Student: The target is a DUF5071 domain-containing protein from Acetobacter.

Its sequence: MKPVPASVFPLPFPDYKTETDKAVAIVKLGWPAVEPVLQHIVDWVSDRNDPVAHVFAPFLIDIGLPAALHIATALAGYDGWRKYTLLVDVVANSPQLAGVLRRELEMLAICPTENDAREEVAIQAREILHSMKS

The starting binder: MSELKKIVEESMKKVLEKGGGTEEDLYAVVLDIFREAKEEIRKEVKDEEEYERRAEEIVIVMSKELKEFLEKQ

Backbone model:
Amino acid sequence: MKPVPASVFPLPFPDYKTETDKAVAIVKLGWPAVEPVLQHIVDWVSDRNDPVAHVFAPFLIDIGLPAALHIATALAGYDGWRKYTLLVDVVANSPQLAGVLRRELEMLAICPTENDAREEVAIQAREILHSMKS
Amino acid sequence: MSELKKIVEESMKKVLEKGGGTEEDLYAVVLDIFREAKEEIRKEVKDEEEYERRAEEIVIVMSKELKEFLEKQ
């Protein structure tokens, strides 16, 4: 399989939360073409109220494992709402991602930061872990 | 950074040498390497934004290395 051109991502990336047409065009390229911007895609799933996040979240579920590293990075960050959004809208809906991110889920459940506690991140992490036990 | 790429590549090769290694096994190994790298950054960096920025730089490198490795299969 030939790589995507390394020097330039071919499509404009959203700058505003309402530019869903740009997000739709990007997800149509799919994995692995989106690899150069995959971190940016995960960054946009920071607020579940954003229309662009509604386009990117299902895409992350669909591609699965390639998103895991980028999601793990976000789950280690300081932004509790971003973590909550990724758990609820992506990880909870992907057994594959939940499985590989189990260690991150366990840490969020046991050792939430103050920001995590404020956004109920630990509750959501526990819910995902419980769903995996069956 | 060049040391990180080498570690990732060597670890993925070891998974394949075992036979029966899955794509999920490759991601699991790469995640473990990432977790160790994050712990080292945490020791050096107290600022949360700088820690997150440093961790994202590592993920971008590791994600690209993993993609390139899979393309060679």
């Amino acid at each position: 399989m030939k790589p995507v051109p390394a020097s330039v991502f071919p499509l404009p990336f959203p700058d505003y939360k309402t530019e869903t047409d740009k997000a739709v065009a990007i997800v149509k390229l799919g994995w692995p073409a989106v690899e150069p911007v995959l971190q940016h895609i995960v960054d946009w799933v920071s607020d579940r109220n954003d229309p662009v996040a509604h386009v990117f979240a299902p895409f992350l579920i669909d591609i699965g494992l390639p998103a895991a590293l980028h999601i793990a990075t976000a789950l280690a960050g300081y932004d509790g709402w971003r973590k909550y959004t990724l758990l609820v809208d992506v990880v909870a809906n992907s057994p594959q991602l939940a499985g590989v991110l189990r260690r991150e889920l366990e840490m969020l459940a046991i050792c939430p930061t103050e920001n995590d506690a404020r956004e109920e991140v630990a509750i959501q992490a526990r819910e995902i872990l419980h769903s995996m036990k069956s | 950074m060049s040391e990180l790429k080498k570690i990732v590549e060597e670890s993925m090769k070891k998974v394949l040498e075992k036979g029966g290694g899955t794509e999920e096994d490759l991601y699991a190994v790469v995640l473990d390497i990432f977790r160790e790298a994050k712990e080292e950054i945490r020791k050096e960096v107290k600022d949360e934004e700088e820690y997150e920025r440093r961790a994202e730089e590592i993920v971008i490198v590791m994600s690209k290395e993993l993609k390139e490795f899979l393309e060679k299969q």

Tutor: Every structure and binding effect we discuss is computed, with nothing measured.

Student: For the first round, tell me what Glu49Asp does to predicted affinity for the target.

Tutor: It leaves it about unchanged. Glu49, in the binder's third helix, only grazes the target's loop residue Tyr78, and the shorter aspartate makes no lasting contact. There seems little to lose here. The starting design remains our template, the best design so far.

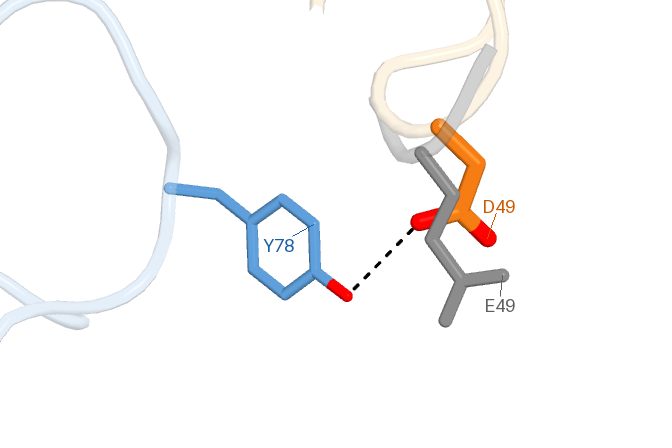
Glu49Asp beside target Tyr78, with the old side chain gray, the new one orange and target residues blue. Throughout, dashed lines are the polar contacts of just the one model drawn; some don't hold up in repeat predictions, and the text doesn't count them.

Student: What is the expected binding outcome of Tyr27Phe, Leu31Met, Glu48Asp and Glu49Gln together?

Tutor: Probably unchanged binding, so the template stays. In the binder's second helix, Phe27 lies against target Leu65 and Pro66 just as tyrosine did, while Met31 keeps target Ala68 and Leu69 but loses Val100. In the third helix, Asp48 adds a hydrogen bond to target Tyr78, and Gln49 holds no steady contact. Small gains and losses may cancel.

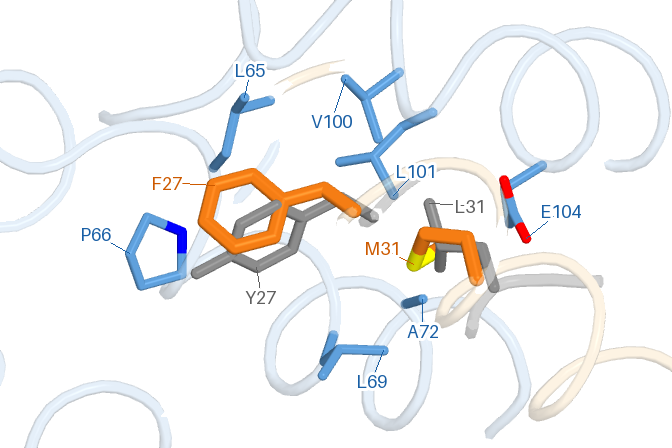
Leu31Met and Tyr27Phe, with target residues including Leu65, Pro66, Leu69 and Val100.

Student: Identify the impact of Ser63Lys on predicted binding strength.

Tutor: It decreases sharply, and the mutation is dropped. Ser63, in the third helix, hydrogen-bonds to target Glu35 and His70. Lysine forms a salt bridge with Glu35 and still bonds to His70, which sounds attractive. But binder Glu56 loses target Gln39, and binder Val59 loses His70. The long side chain may be disturbing the fit of its neighbours.

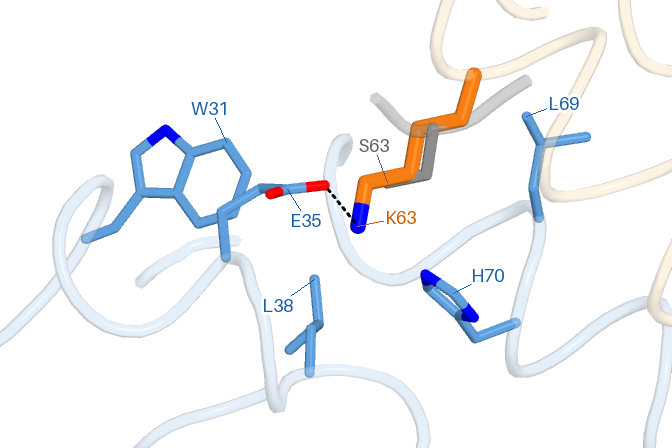
Ser63Lys, with target residues including Glu35, Leu69 and His70.

Student: Is Tyr51Trp harmful or helpful?

Tutor: Neither, going by the prediction, so we keep the template. The larger ring turns a glancing contact between this third-helix position and target Ala76 into proper packing. Meanwhile binder Val59 loses target Thr73, perhaps offsetting the gain.

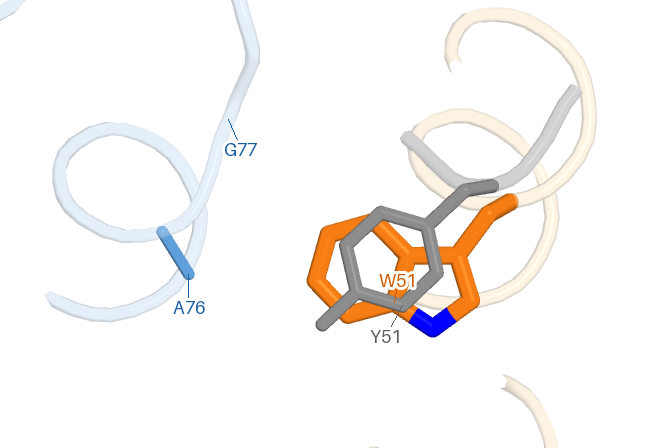
Tyr51Trp near target Ala76 and Gly77.

Student: Is the Leu31Tyr variant predicted to be a stronger binder than the template?

Tutor: No, far weaker, and it is discarded. Leu31 reaches from the second helix into a hydrophobic patch formed by target Ala68, Leu69 and Val100. With tyrosine, the binder has no reliable placement, so there are no new contacts to interpret. A rigid ring with a polar tip may not fit there.

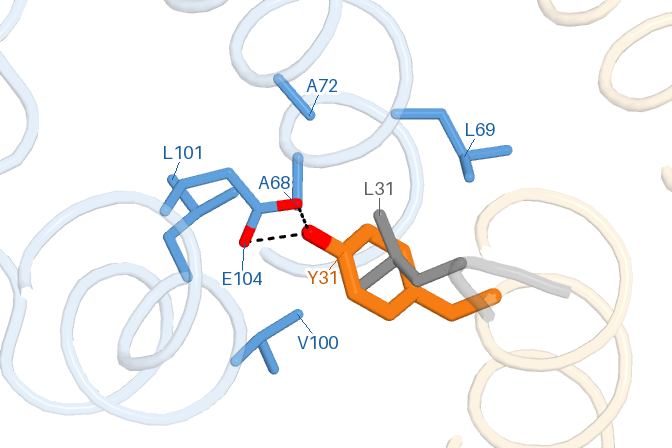
Leu31Tyr, with target residues including Ala68, Leu69 and Val100.

Student: Tell me what Leu31Ile does to predicted affinity.

Tutor: It lowers it, so leucine stays. Isoleucine keeps target Val100 but loses Ala68 and Leu69. It is the same size as leucine and similarly hydrophobic, but branches closer to the backbone. That suggests the patch is sensitive to shape as well as chemistry.

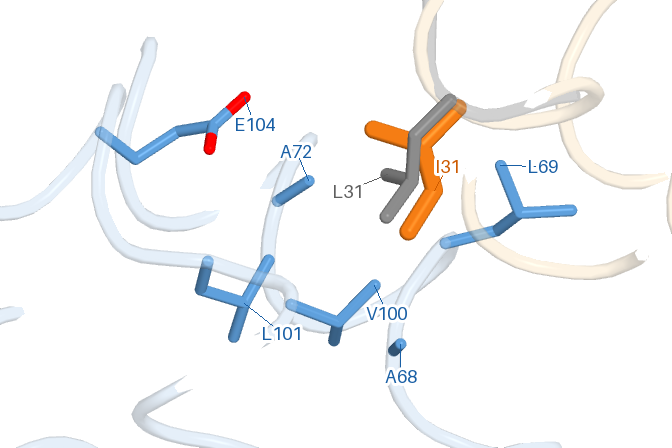
Leu31Ile, with target residues including Ala68, Leu69 and Val100.

Student: What is the expected binding outcome of Val59Arg?

Tutor: Probably improved binding, and this becomes the template. Valine, in the third helix, rests against target Leu69, His70 and Thr73. Arginine keeps the packing with Leu69 and His70 and adds hydrogen bonds to Gln39 and His70. Its long hydrocarbon stem and polar tip appear to suit this mixed surface. Elsewhere, binder Leu31 gains target Leu101, although binder Ser63 gives up its hydrogen bonds.

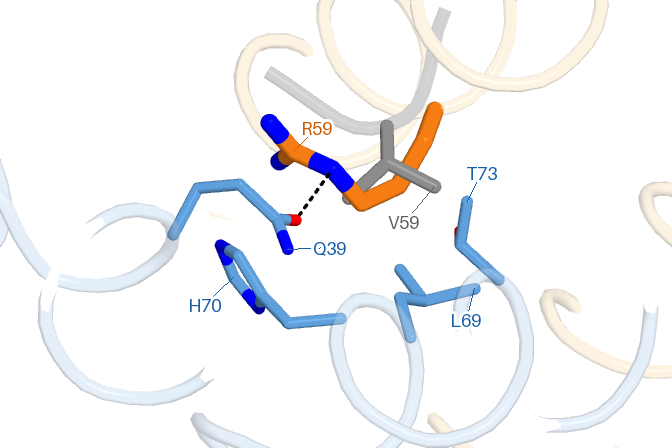
Val59Arg with target Gln39, Leu69, His70 and Thr73.

Student: How does Phe34Gln affect the modelled binding strength?

Tutor: It increases, so we carry Gln34 forward. Phenylalanine, in the second helix, covers target Leu69, Ala72 and Thr73. Glutamine replaces that packing with hydrogen bonds to the Leu69 backbone and to Thr73. Binder Lys38 and Arg59 also pick up contacts with Thr73. An amide can both donate and accept hydrogen bonds, so it plausibly satisfies polar groups that the ring could only cover.

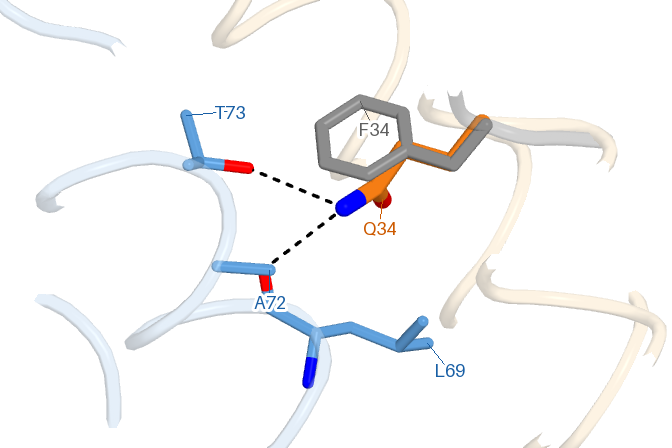
Phe34Gln with target Leu69, Ala72 and Thr73.

Student: Is Glu56Tyr harmful or helpful?

Tutor: Very harmful, the prediction suggests, and the template stands. Glu56, in the third helix, leans against target Gln39, whereas tyrosine only brushes it. The ring may be awkward to accommodate, but that small change in contact doesn't explain so large a drop.

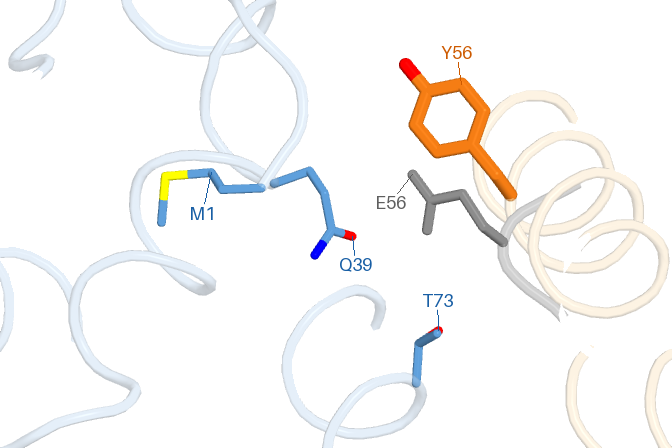
Glu56Tyr with target Met1, Gln39 and Thr73.

Student: Is a variant with Lys38Phe, Glu39Lys, Glu56Ala and Ser63Val expected to bind more strongly than the template?

Tutor: Yes, more strongly, and all four mutations enter the template. In the second helix, Phe38 trades a hydrogen bond to target Thr73 for packing against Thr73 and Ala76. Binder Lys39 sits near target Arg103, a like-charge pairing, where glutamate only skimmed Met107. In the third helix, Ala56 lets go of target Gln39, while Val63 settles against Leu69 and His70, which serine by now only grazed.

Binder Met62 also gains target Leu69, and Tyr51 bonds to the Ala76 backbone, though Arg59 loses its bond to His70. The added hydrophobic packing may outweigh the costs, but no single mutation can take the credit.

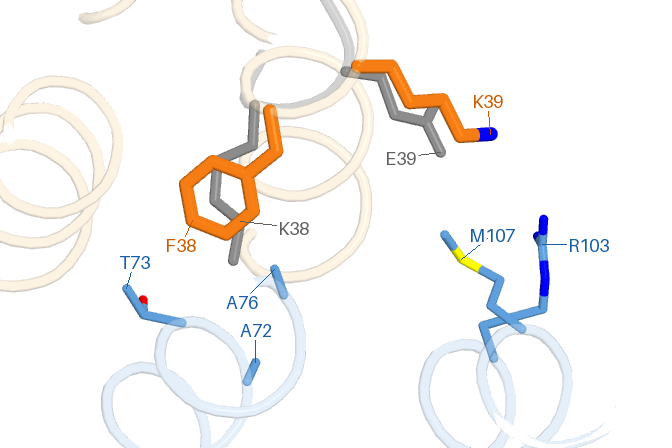
Lys38Phe and Glu39Lys, with target residues including Thr73, Ala76 and Arg103.

Student: Tell me what Tyr51Phe does to predicted affinity.

Tutor: It leaves it about the same, so tyrosine stays. Removing the hydroxyl costs the hydrogen bond to the backbone of target Ala76, but the ring lies against Ala76 and Tyr78. Together with the earlier tryptophan, this suggests that different aromatic rings serve here and the bond is dispensable.

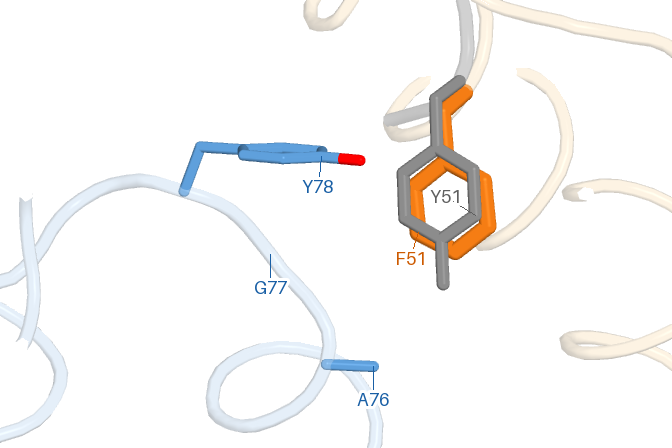
Tyr51Phe with target Ala76, Gly77 and Tyr78.

Student: What is the expected binding outcome of Glu48Pro?

Tutor: Probably unchanged binding, and it isn't adopted. Proline touches target Tyr78 as glutamate did, though binder Glu52 loses target Gly77. Position 48 lies near the start of the third helix, where proline is often tolerated, and its charge appears unnecessary.

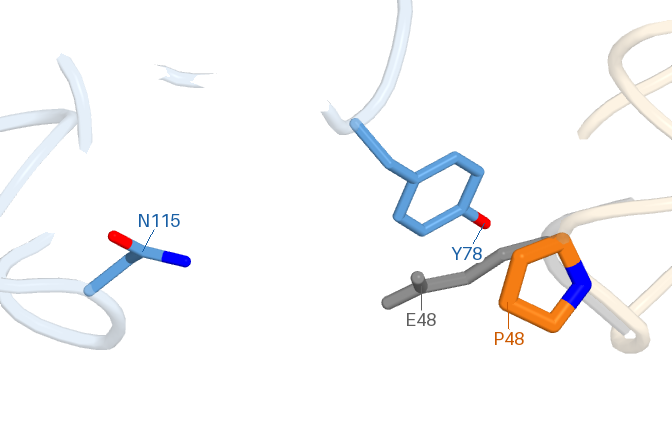
Glu48Pro with target Tyr78 and Asn115.

Student: Identify the combined impact of Tyr27Phe, Phe38Met, Arg42Gln and Glu52Arg on predicted binding strength.

Tutor: It decreases, so the template is retained. Phe27 preserves the packing with target Leu65, Pro66 and Leu69, but Met38 keeps only Thr73, losing Ala76. Gln42, in the second helix, still bonds to the target's Ala76 backbone but lacks arginine's hydrogen bond and packing with Tyr78. Arg52, in the third, abandons target Gly77 and Tyr78 for a salt bridge with Asp43, close to the like-charged Arg82.

Binder Leu31 also loses target Ala68 and Val100. A looser hold on both the loop and the hydrophobic patch could explain the result, though the mutations can't be separated.

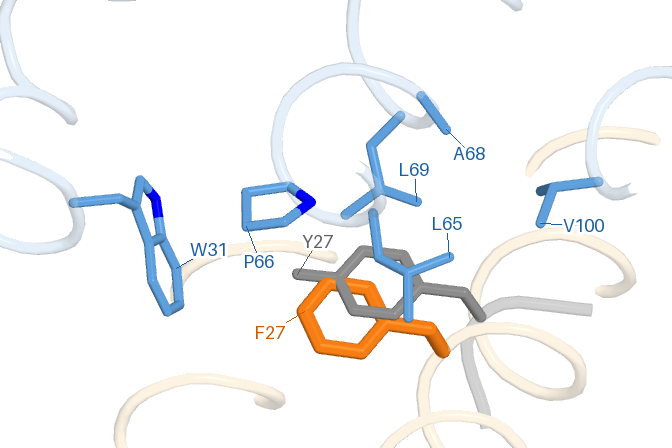
Tyr27Phe, with target residues including Leu65, Pro66 and Leu69.

Student: Is Glu52Asp harmful or helpful?

Tutor: Neither, as modelled, and we keep glutamate. Glu52 lies against target Gly77 and Tyr78 and hydrogen-bonds to the Tyr78 backbone, while the shorter aspartate scarcely reaches either. Those contacts seem to contribute little on their own.

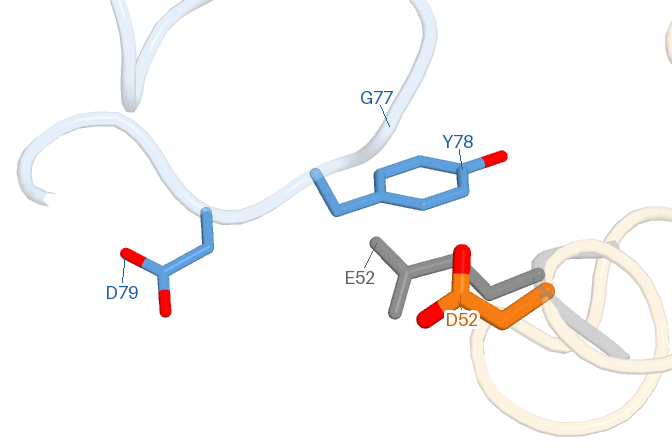
Glu52Asp with target Gly77, Tyr78 and Asp79.

Student: Is a variant with Glu24Lys, Leu31Gln, Phe38Tyr and Glu48Ala predicted to bind more strongly than the template?

Tutor: No, far more weakly, so it is set aside. The binder shifts on the target. Lys24, in the second helix, loses target Leu65, Tyr38 loses Thr73 and Ala76, and Ala48 loses Tyr78. Gln31 only brushes Leu69, where leucine engaged Ala68, Leu69, Val100 and Leu101. Binder Arg59 and Met62 come away from Leu69 too. A polar amide in the hydrophobic patch is a reasonable suspect, given how sensitive position 31 has been, but it isn't tested alone.

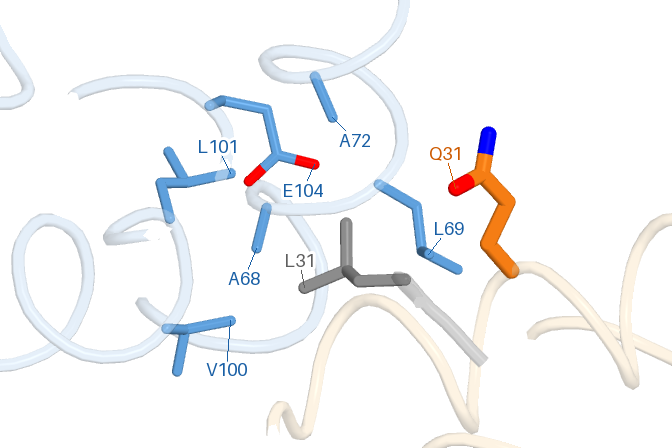
Leu31Gln, with target residues including Ala68, Leu69, Val100 and Leu101.

Student: Tell me what Leu31Met, Glu52Met, Arg59Gln and Val63Glu together do to predicted affinity.

Tutor: They lower it, and the template holds. Met31 loses target Ala68, and Met52 stays against Gly77 and Tyr78 without the backbone bond. Gln59 hydrogen-bonds to target Gln39, His70 and Thr73, but no longer packs with Gln39 or Thr73. Glu63 bonds to His70 but gives up valine's contact with Leu69.

Binder Gln34, Arg42 and Tyr51 also lose hydrogen bonds to the target, so the new bonds may not repay what is lost. Met31 appeared earlier in a neutral combination, which cautions against blaming it alone.

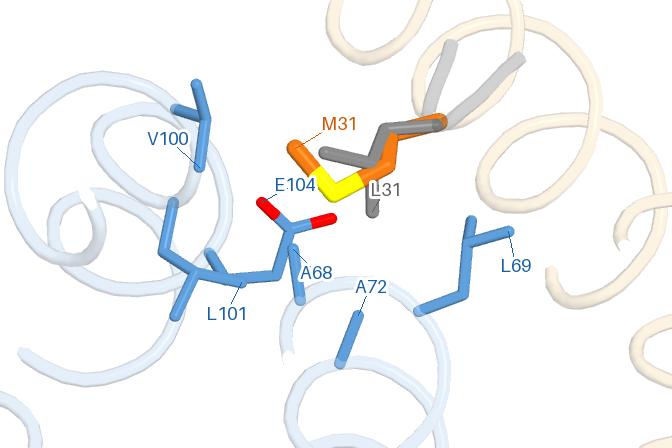
Leu31Met, with target residues including Ala68, Leu69, Val100 and Leu101.

Student: Which design comes out best overall?

Tutor: The template carrying Phe34Gln, Lys38Phe, Glu39Lys, Glu56Ala, Val59Arg and Ser63Val. It is predicted to bind far better than the starting design, with a confidently modelled interface.

Its sequence: MSELKKIVEESMKKVLEKGGGTEEDLYAVVLDIQREAFKEIRKEVKDEEEYERRAAEIRIVMVKELKEFLEKQ

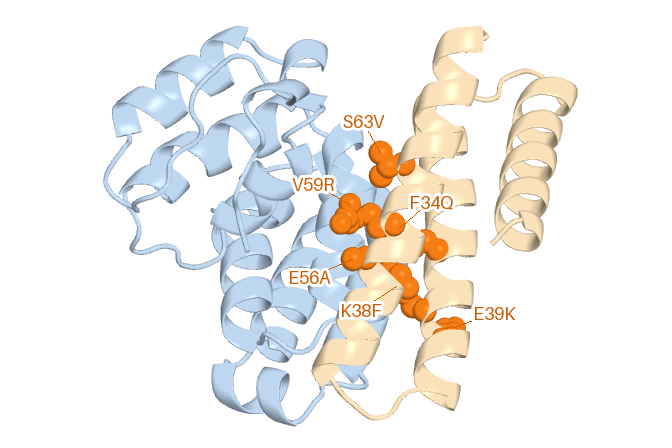
The whole final complex, with the target pale blue, the binder pale orange and side chains that differ from the start as orange spheres.

Student: So what does this target want from a binder?

Tutor: The predictions favor two helices that gather around target Leu69, using binder Tyr27, Val30, Leu31, Arg59, Met62 and Val63. Position 31 does best with leucine, fitted against target Ala68, Leu69, Val100 and Leu101. Beside that hydrophobic core, they favor polar groups that find partners: glutamine at 34 for the target's Leu69 backbone and Thr73, and arginine at 59 for its Gln39. Each of those mutations improves predicted binding on its own.

Phenylalanine at 38, over target Thr73 and Ala76, and a compact valine at 63 are supported only as part of a combination. Binder Arg42 and an aromatic ring at 51 meet the loop around target Tyr78, while positions 48, 49 and 52 tolerate the single changes tried.

The predictions disfavor tyrosine or isoleucine at 31, tyrosine at 56 and lysine at 63. With less certainty, they also argue against glutamine at 31, glutamate at 63, and adding a salt bridge or hydrogen bond at the expense of the packing around it.